# Designing a minibinder against an Erysipelotrichia phosphoesterase

Target, a phosphoesterase from an Erysipelotrichia bacterium: MVNYTKIVVMSDSHGYSGNVYFVMDKEKDAHYMFHLGDVCDWPDIFDDLVIIKGNNDYFDLPDKIVTEIAGLRFFLIHSHRQSGFNLKNRLVDLAKENDCDIVLYGHTHMYNDEFVDGIRLLNPGSLYYNRDRSDIGYMIIEIFDDKKYTVTRKFL

Starting binder, 79 residues: MRPERFLSPAFLARMRESFLELLRNLGDEESVREVERRLRRFAVYADVDPRARAIYRALRRLFRRALRELRRRQGRRSR

A model of the two together, with the target as the first chain:
Amino acid sequence: MVNYTKIVVMSDSHGYSGNVYFVMDKEKDAHYMFHLGDVCDWPDIFDDLVIIKGNNDYFDLPDKIVTEIAGLRFFLIHSHRQSGFNLKNRLVDLAKENDCDIVLYGHTHMYNDEFVDGIRLLNPGSLYYNRDRSDIGYMIIEIFDDKKYTVTRKFL
Amino acid sequence: MRPERFLSPAFLARMRESFLELLRNLGDEESVREVERRLRRFAVYADVDPRARAIYRALRRLFRRALRELRRRQGRRSR
Repeated sequence: MVNYTKIVVMSDSHGYSGNVYFVMDKEKDAHYMFHLGDVCDWPDIFDDLVIIKGNNDYFDLPDKIVTEIAGLRFFLIHSHRQSGFNLKNRLVDLAKENDCDIVLYGHTHMYNDEFVDGIRLLNPGSLYYNRDRSDIGYMIIEIFDDKKYTVTRKFL
Repeated sequence: MRPERFLSPAFLARMRESFLELLRNLGDEESVREVERRLRRFAVYADVDPRARAIYRALRRLFRRALRELRRRQGRRSR
């Protein structure tokens, strides 16, 4: 059996919903599409997007999601309530409490991909403005057989 | 009583109607793949919202029925 799963992860578009539509169209073959918060637009205009609530979103959206995809457990959170110098340790604690392998988070407007205490912390950066002045972008996670996967940063 | 985070009833209703429209227009393999992708993505919400889960299960049943009907039509027509 050949297994392949493609996940698109974006965040912090702050009302620039044209950027969200662009990514969704460009990556329309993805099996999953996640927006990690501060979409700052009506969430129901995005038929095909799973949205986490950010600190600037006013609609009822999930504050967090735990989901298993292709044998990997993902913890999705915006992280505005965990922010501070201990952010990464707090995210690791949440992942361990929920038996998750990977945390997908937003809020900081900075791309991140690192392992902390055996947990992978992934932030796609912003579709609006990155604090490190990198180009706006998103992330693709591709999962293959035996839970092998790759993470790729993409730019608009 | 414990507060729960829910997708709004209006959001869930619109998502349901969007799926029903896709099912009404089911006509080729690309449309089948699009419904499959959208159901897979919606299932993530079904994990955290019981109303989304109920809608998801109903839509899966309707999709299976619509797909069987499409296959019957394809079998009757020369292509």

The site combines an acidic patch (target D44, D47 and D48) with a largely hydrophobic strand surface (target Y32, F34, V50, I65 and T67), flanked by loops carrying H31 and P62. The binder's helix 1 meets the acidic patch, helix 2 reaches from there across the strands, and its N-terminal loop lies near target P62.

All structures and binding effects here are computed predictions, not laboratory measurements. Substitutions always refer to the binder, and each mutant is built on and compared with the incumbent, the best design so far.

## The acidic patch and neighboring strands

The first mutant combines L7H, M15H and R38E. Binder L7 rests on target P62, M15 on target D47, and R38 on target D47 and D48, forming a salt bridge with the former. The mutant scores below the incumbent, with no reliable pose. Putting a carboxylate beside two aspartates is a plausible cause, though the histidines could contribute.

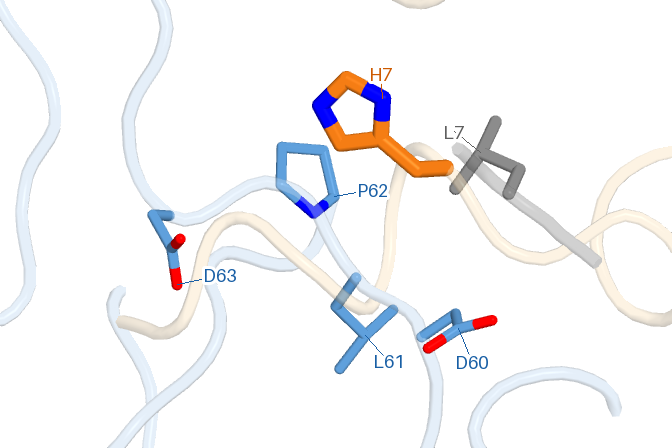
L7H overlaid on the incumbent's pose near target D60 to D63, with the old side chain gray, the new one orange and target residues blue. The close-ups each come from a single predicted structure, whose polar contacts are dashed; the text goes by what most predictions agree on, which may be fewer bonds.

R40K alone changes an arginine lying against target H31 and Y32. Predicted affinity decreases, and the binder cannot be placed with confidence. The charge is retained, so shape may matter, but there are no contacts to settle the question.

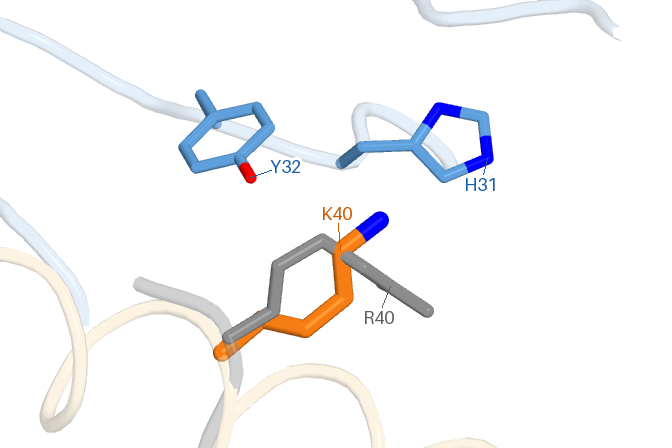
R40K overlaid on the incumbent's pose beside target H31 and Y32.

Next come R14L, R38Y, R41N and Y45F. Binder R14, R38 and R41 form salt bridges with target D44, D47 and D48 respectively, while Y45 hydrogen-bonds to the backbone of target L49 and I51. The set is expected to hurt, and its pose is uncertain. Losing both the positive charges and the tyrosine hydroxyl probably strips away too much polar complementarity.

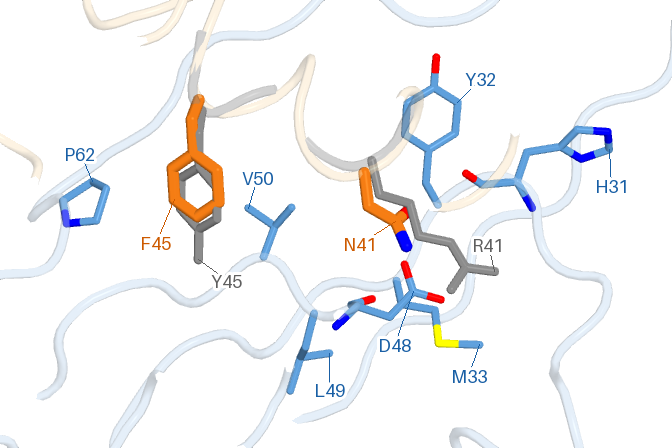
R41N and Y45F overlaid on the incumbent's pose near target D48, L49, V50 and P62.

Another mutant carries F11Y, R37I, R40E and R41I. Binder F11 covers target P43 and D44, R37 grazes target K28 and A30, R40 leans on target H31 and Y32, and R41 pairs with target D48. It is inferior by the score and has no dependable pose. A more negative helix 2 may suit this acidic site poorly.

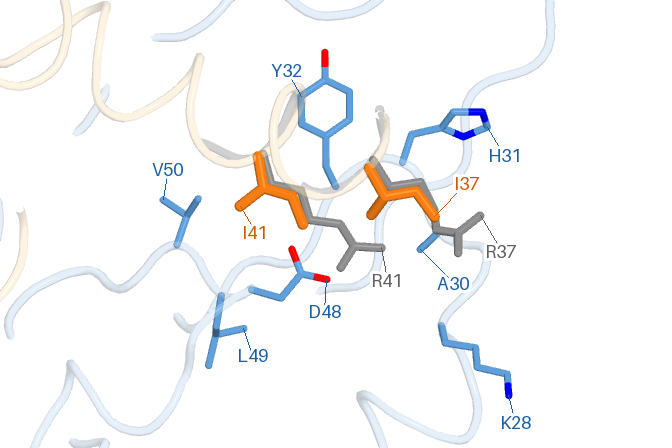
R41I and R37I overlaid on the incumbent's pose near target K28, A30 and D48.

F6W, R14L, R40Y and R41Y replace a phenylalanine that skims target D60, the arginines paired with target D44 and D48, and the arginine against target Y32. This is expected to be a weaker binder, with placement unresolved. Lost salt bridges or added aromatic bulk could be responsible.

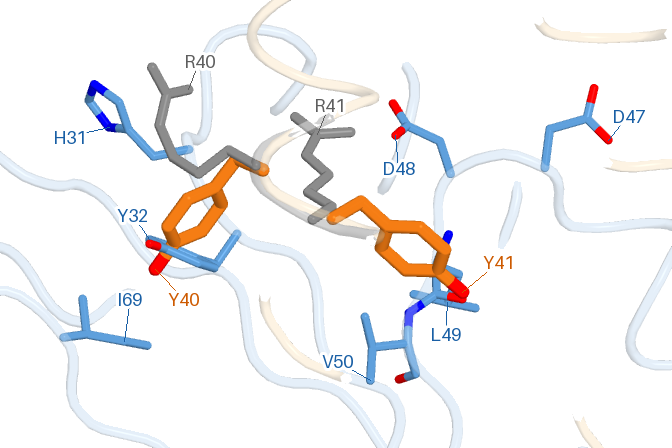
R41Y and R40Y overlaid on the incumbent's pose near target H31, Y32 and D48.

R5F, F6E, R14K and V44P come together. Binder R5 is near the like-charged target K53, F6 near target D60, and R14 on target D44; V44 nestles among target Y32, F34, V50, I65 and T67. The mutant scores below the incumbent and gives no trustworthy pose. Proline is the natural suspect, since it interrupts helical hydrogen bonding, but it is not tested alone.

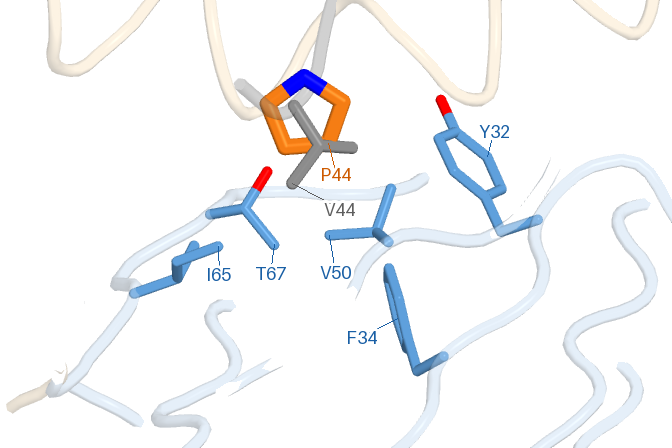
V44P overlaid on the incumbent's pose among target Y32, F34, V50, I65 and T67.

## Helix 2, from target D48 to the strands

E34L changes a glutamate with no persistent target contact. Predicted affinity increases sharply, and this mutant becomes the incumbent.

The leucine only brushes target D48, but its neighbors rearrange. Binder R37 now lies against target H31 and D48 and hydrogen-bonds to the A30 backbone. Binder R41 gives up its bonds to target A30 and D48 and engages the backbone of target F46 and D47. The likely benefit is removal of a negative charge near the acidic patch, since leucine itself adds little packing.

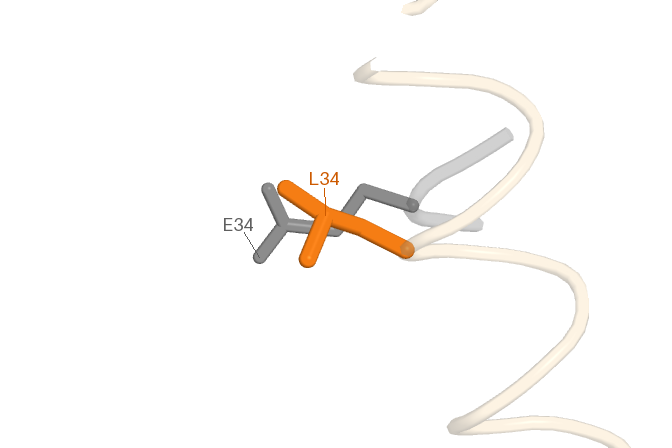
E34L, with no target residue close enough to draw.

The next mutant has R14K, R38K, D47V and V48L. The arginines form salt bridges across the acidic patch, the binder's own D47 hydrogen-bonds to target T67, and binder V48 contacts target P62 and I65. It scores far below the incumbent. The pose shifts: both lysines and V47 make only glancing contact, L48 sits on target V66, and binder F11 leaves target P43 and D44. Keeping the positive charges apparently does not suffice to hold this arrangement.

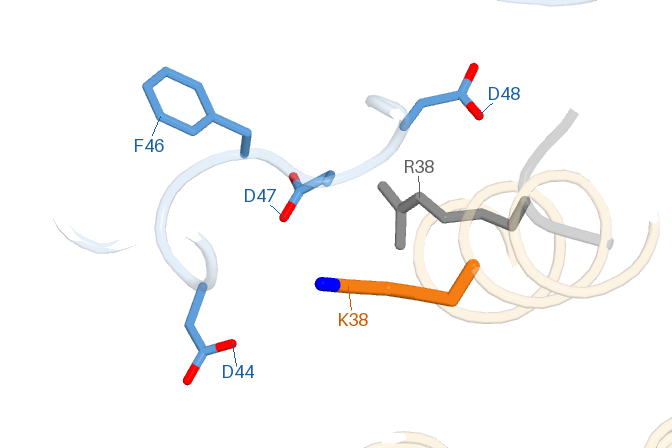
R38K beside target D44, F46, D47 and D48.

Y45W enlarges a tyrosine that fits against target V50, P62 and I65 and hydrogen-bonds to the I51 backbone. It is expected to hurt badly, and no convincing pose emerges. The indole probably cannot reproduce tyrosine's combination of fit and hydroxyl placement.

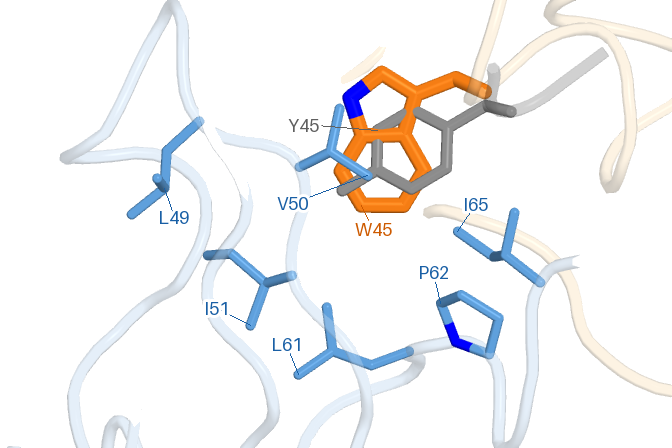
Y45W near target V50, I51, P62 and I65.

L34F, R40I and R41H alter the leucine near target D48, the arginine on target H31 and Y32, and the arginine bonded to the backbone of target F46 and D47. Predicted affinity decreases steeply, leaving the pose in doubt. Histidine may be too short to replace R41, although the other substitutions cannot be cleared.

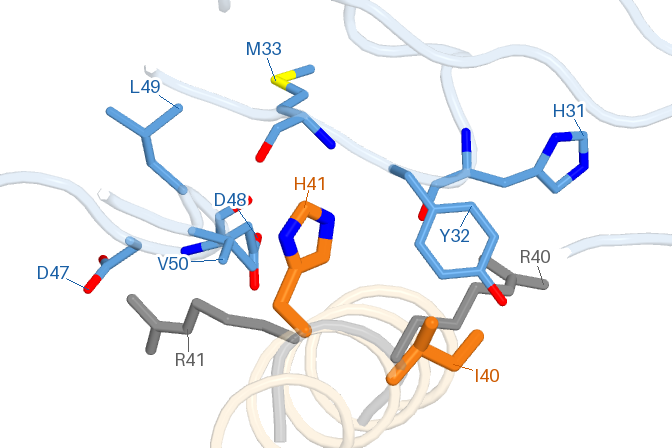
R41H and R40I near target H31, Y32 and D47 to V50.

## The hydrophobic surface and its rim

R14Y, L34A, R40K and V44L affect the salt bridge to target D44, the light contact with target D48, the packing on target H31 and Y32, and the valine seated on the strands. The mutant is far inferior by the score, without a credible pose. R40K was already unfavorable alone in the starting design, and leucine may crowd the valine's seat.

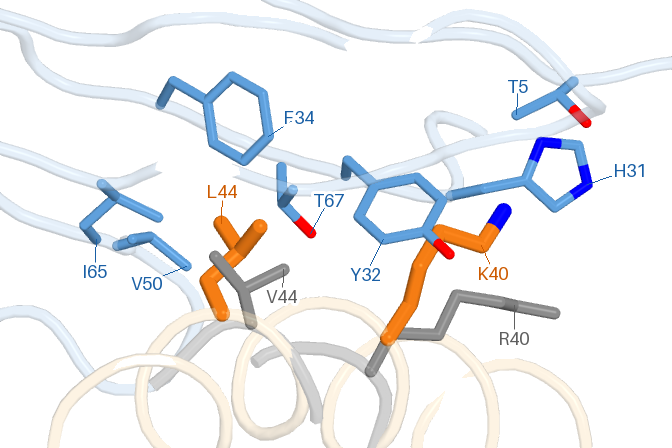
V44L and R40K overlaid on the incumbent's pose near target Y32, F34, V50 and I65.

With L7R, R14H and D47Y, the residues replaced are a leucine on target L61 and P62, the arginine paired with target D44, and the aspartate bonded to target T67. A much weaker binder is expected.

All the new residues find partners. Binder R7 forms a salt bridge with target D63, H14 hydrogen-bonds to target D47 and the D44 backbone, and Y47 rests on target V66 and T67 while bonding to target R73. However, binder R37 loses its hold on target A30, H31 and D48. The new contacts may come at the expense of more useful ones.

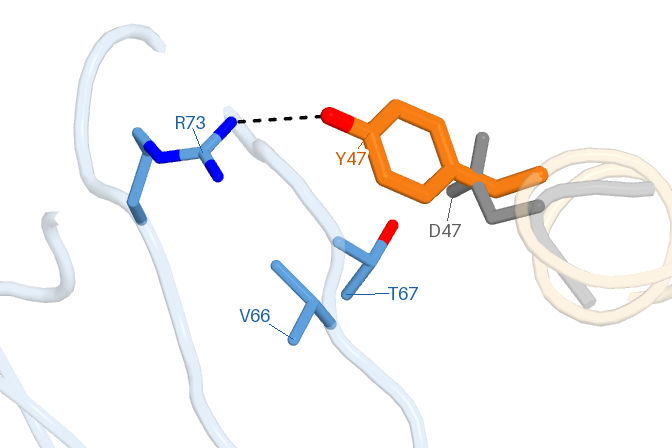
D47Y beside target V66, T67 and R73.

Now take R5F, L7F, F11L and R41Q. Binder R5 has no lasting contact, L7 lies on target L61 and P62, F11 on target P43 and D44, and R41 along target F46 to V50. Predicted affinity is essentially unchanged, so the incumbent stays.

Binder F5 finds no partner, F7 keeps target P62, and L11 covers the same residues as F11. Binder Q41 lies along target D48 to V50 and hydrogen-bonds to the L49 backbone. This suggests position 41 can do without its charge if it still reaches the target backbone.

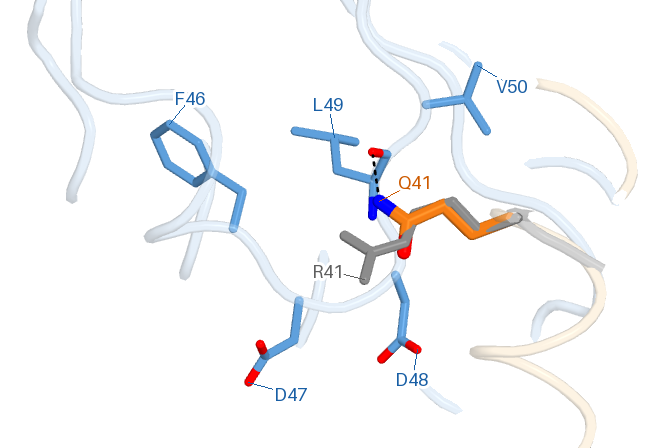
R41Q alongside target F46 to V50.

V44Y puts a ring in place of the valine among target Y32, F34, V50, I65 and T67. This mutant scores well below the incumbent. The tyrosine gains a hydrogen bond to target T67 but loses target Y32, while binder Y45 and V48 both come off target I65. The larger side chain probably props the helix away from the strands.

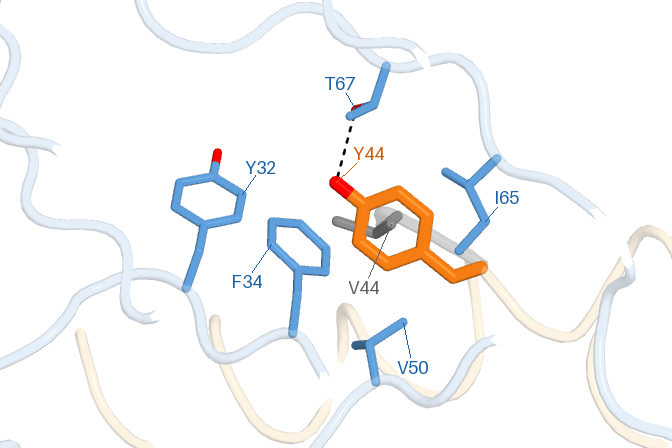
V44Y among target Y32, F34, V50, I65 and T67.

## The interface edges and N-terminal loop

R2Q, L34K, R40A and A46G are combined next. Binder R2 and A46 have no stable contacts, L34 grazes target D48, and R40 lies on target H31 and Y32. The combination is superior by the score, and all its substitutions carry forward.

Binder Q2 and G46 remain out of contact, K34 only skirts target D48, A40 still touches target Y32, and binder D47 gains packing on target T67. Lysine may suit the nearby negative charge, but no substitution can take sole credit. Arginine at 40 is evidently dispensable in this setting, which leaves the R40K result unexplained.

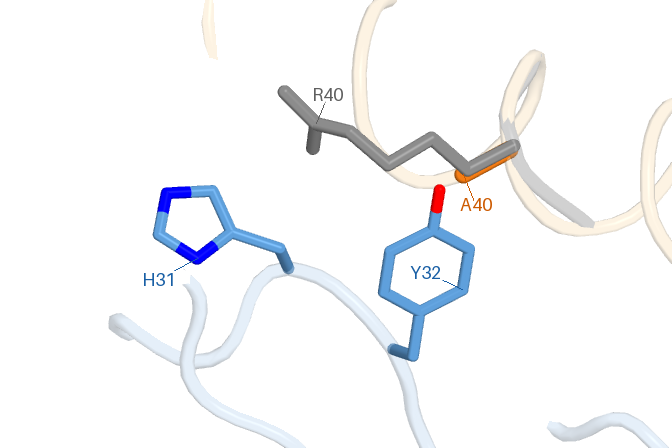
R40A beside target H31 and Y32.

K34Y, R37L, A40I and Y45W follow. Binder K34 is near target D48, R37 forms a salt bridge with it and bonds to the target K28 backbone, A40 touches target Y32, and Y45 bonds to the target I51 backbone. Predicted affinity decreases greatly, and the pose is unreliable. Y45W, strongly unfavorable alone earlier, could be sufficient, and losing R37 may compound it.

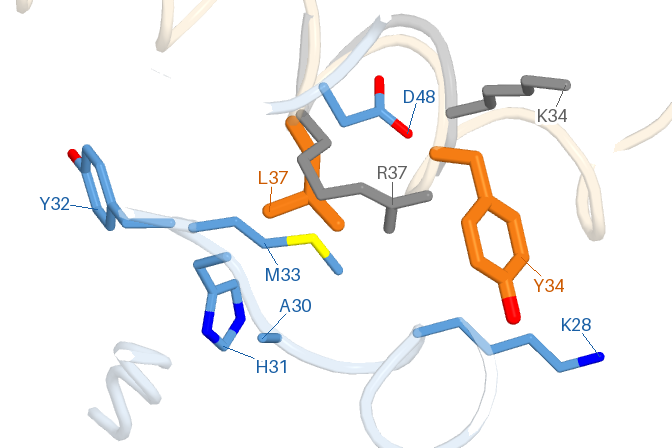
R37L and K34Y overlaid on the incumbent's pose near target K28, H31, M33 and D48.

R5F, R14H and S78A replace the arginine paired with target D44 and two residues without regular contacts. The set is expected to help and becomes the incumbent.

Binder F5 now lies across target D60, L61 and P62, while L7 leaves P62. Binder Q2 hydrogen-bonds to the target V66 backbone, and P3 meets target K64. Binder H14 bonds to target D47 and the D44 backbone; A78 makes no contact. A better-seated N-terminal loop may explain the gain. R5F and R14H each appeared earlier in mutants that did not improve, so context probably matters.

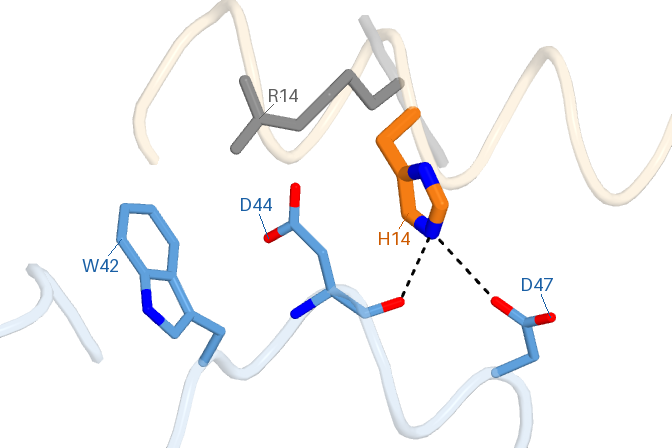
R14H near target W42, D44 and D47.

F5L, H14K, R38H and Y45F change the ring on target D60 to P62, the histidine and arginine on the acidic patch, and the tyrosine bonded to target I51. This is expected to be a far weaker binder, with no secure placement. Weakening several anchors together is the likely problem, and their shares cannot be separated.

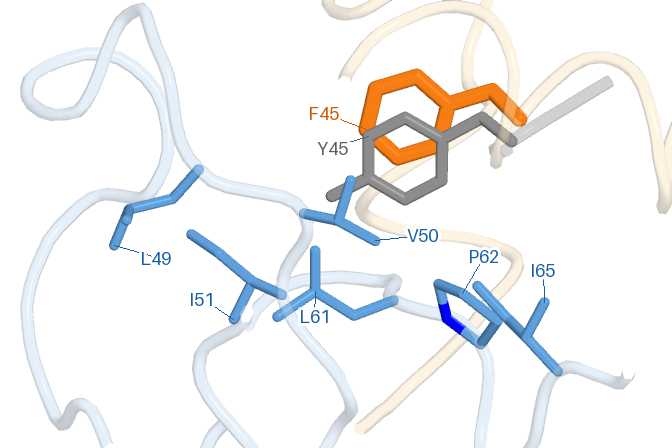
Y45F overlaid on the incumbent's pose near target V50, I51, P62 and I65.

K34L restores leucine where lysine lightly touches target D48. It scores below the incumbent. Leucine makes the same marginal contact, while binder Q2 and P3 detach from target V66 and K64, a distant effect with no clear local explanation. With E34L, this suggests an electrostatic preference at position 34: positive over neutral over negative.

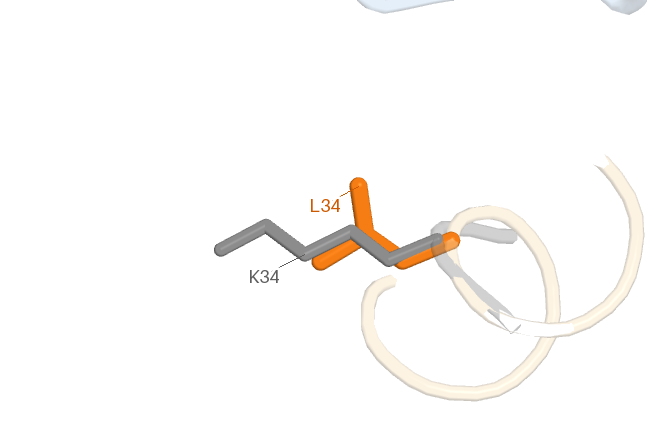
K34L, with no target residue near enough to show.

## What this target wants

The best design carries R2Q, R5F, R14H, E34K, R40A, A46G and S78A. It scores far above the start and has a confidently predicted interface.

Final sequence: MQPEFFLSPAFLAHMRESFLELLRNLGDEESVRKVERRLARFAVYGDVDPRARAIYRALRRLFRRALRELRRRQGRRAR

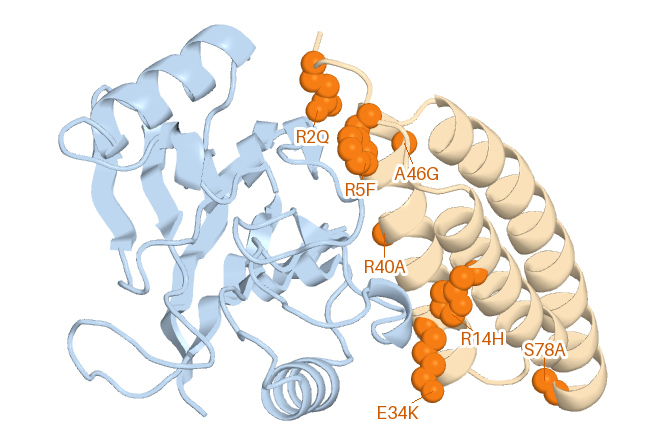
The final complex, with the target pale blue, the binder pale orange and side chains that differ from the start as orange spheres.

On the target's strands, the predictions favor a compact valine at binder position 44 and a tyrosine at 45, whose hydroxyl can reach the target I51 backbone. Enlarging either is strongly disfavored. Binder V48 and D47 complete this face at target I65 and T67, and alanine suffices at 40.

Around the acidic patch, they favor lysine at binder position 34 and retain arginines at 37 and 38. Position 41 appears to need a long hydrogen-bond donor, arginine or possibly glutamine. Binder H14 and S18 supply further hydrogen bonds, with hydrophobic side chains at 11 and 5 covering target P43 and P62.

The predictions argue against acidic residues facing the target's aspartates, removing several polar anchors together, and accepting a new contact that displaces the packing of helix 2.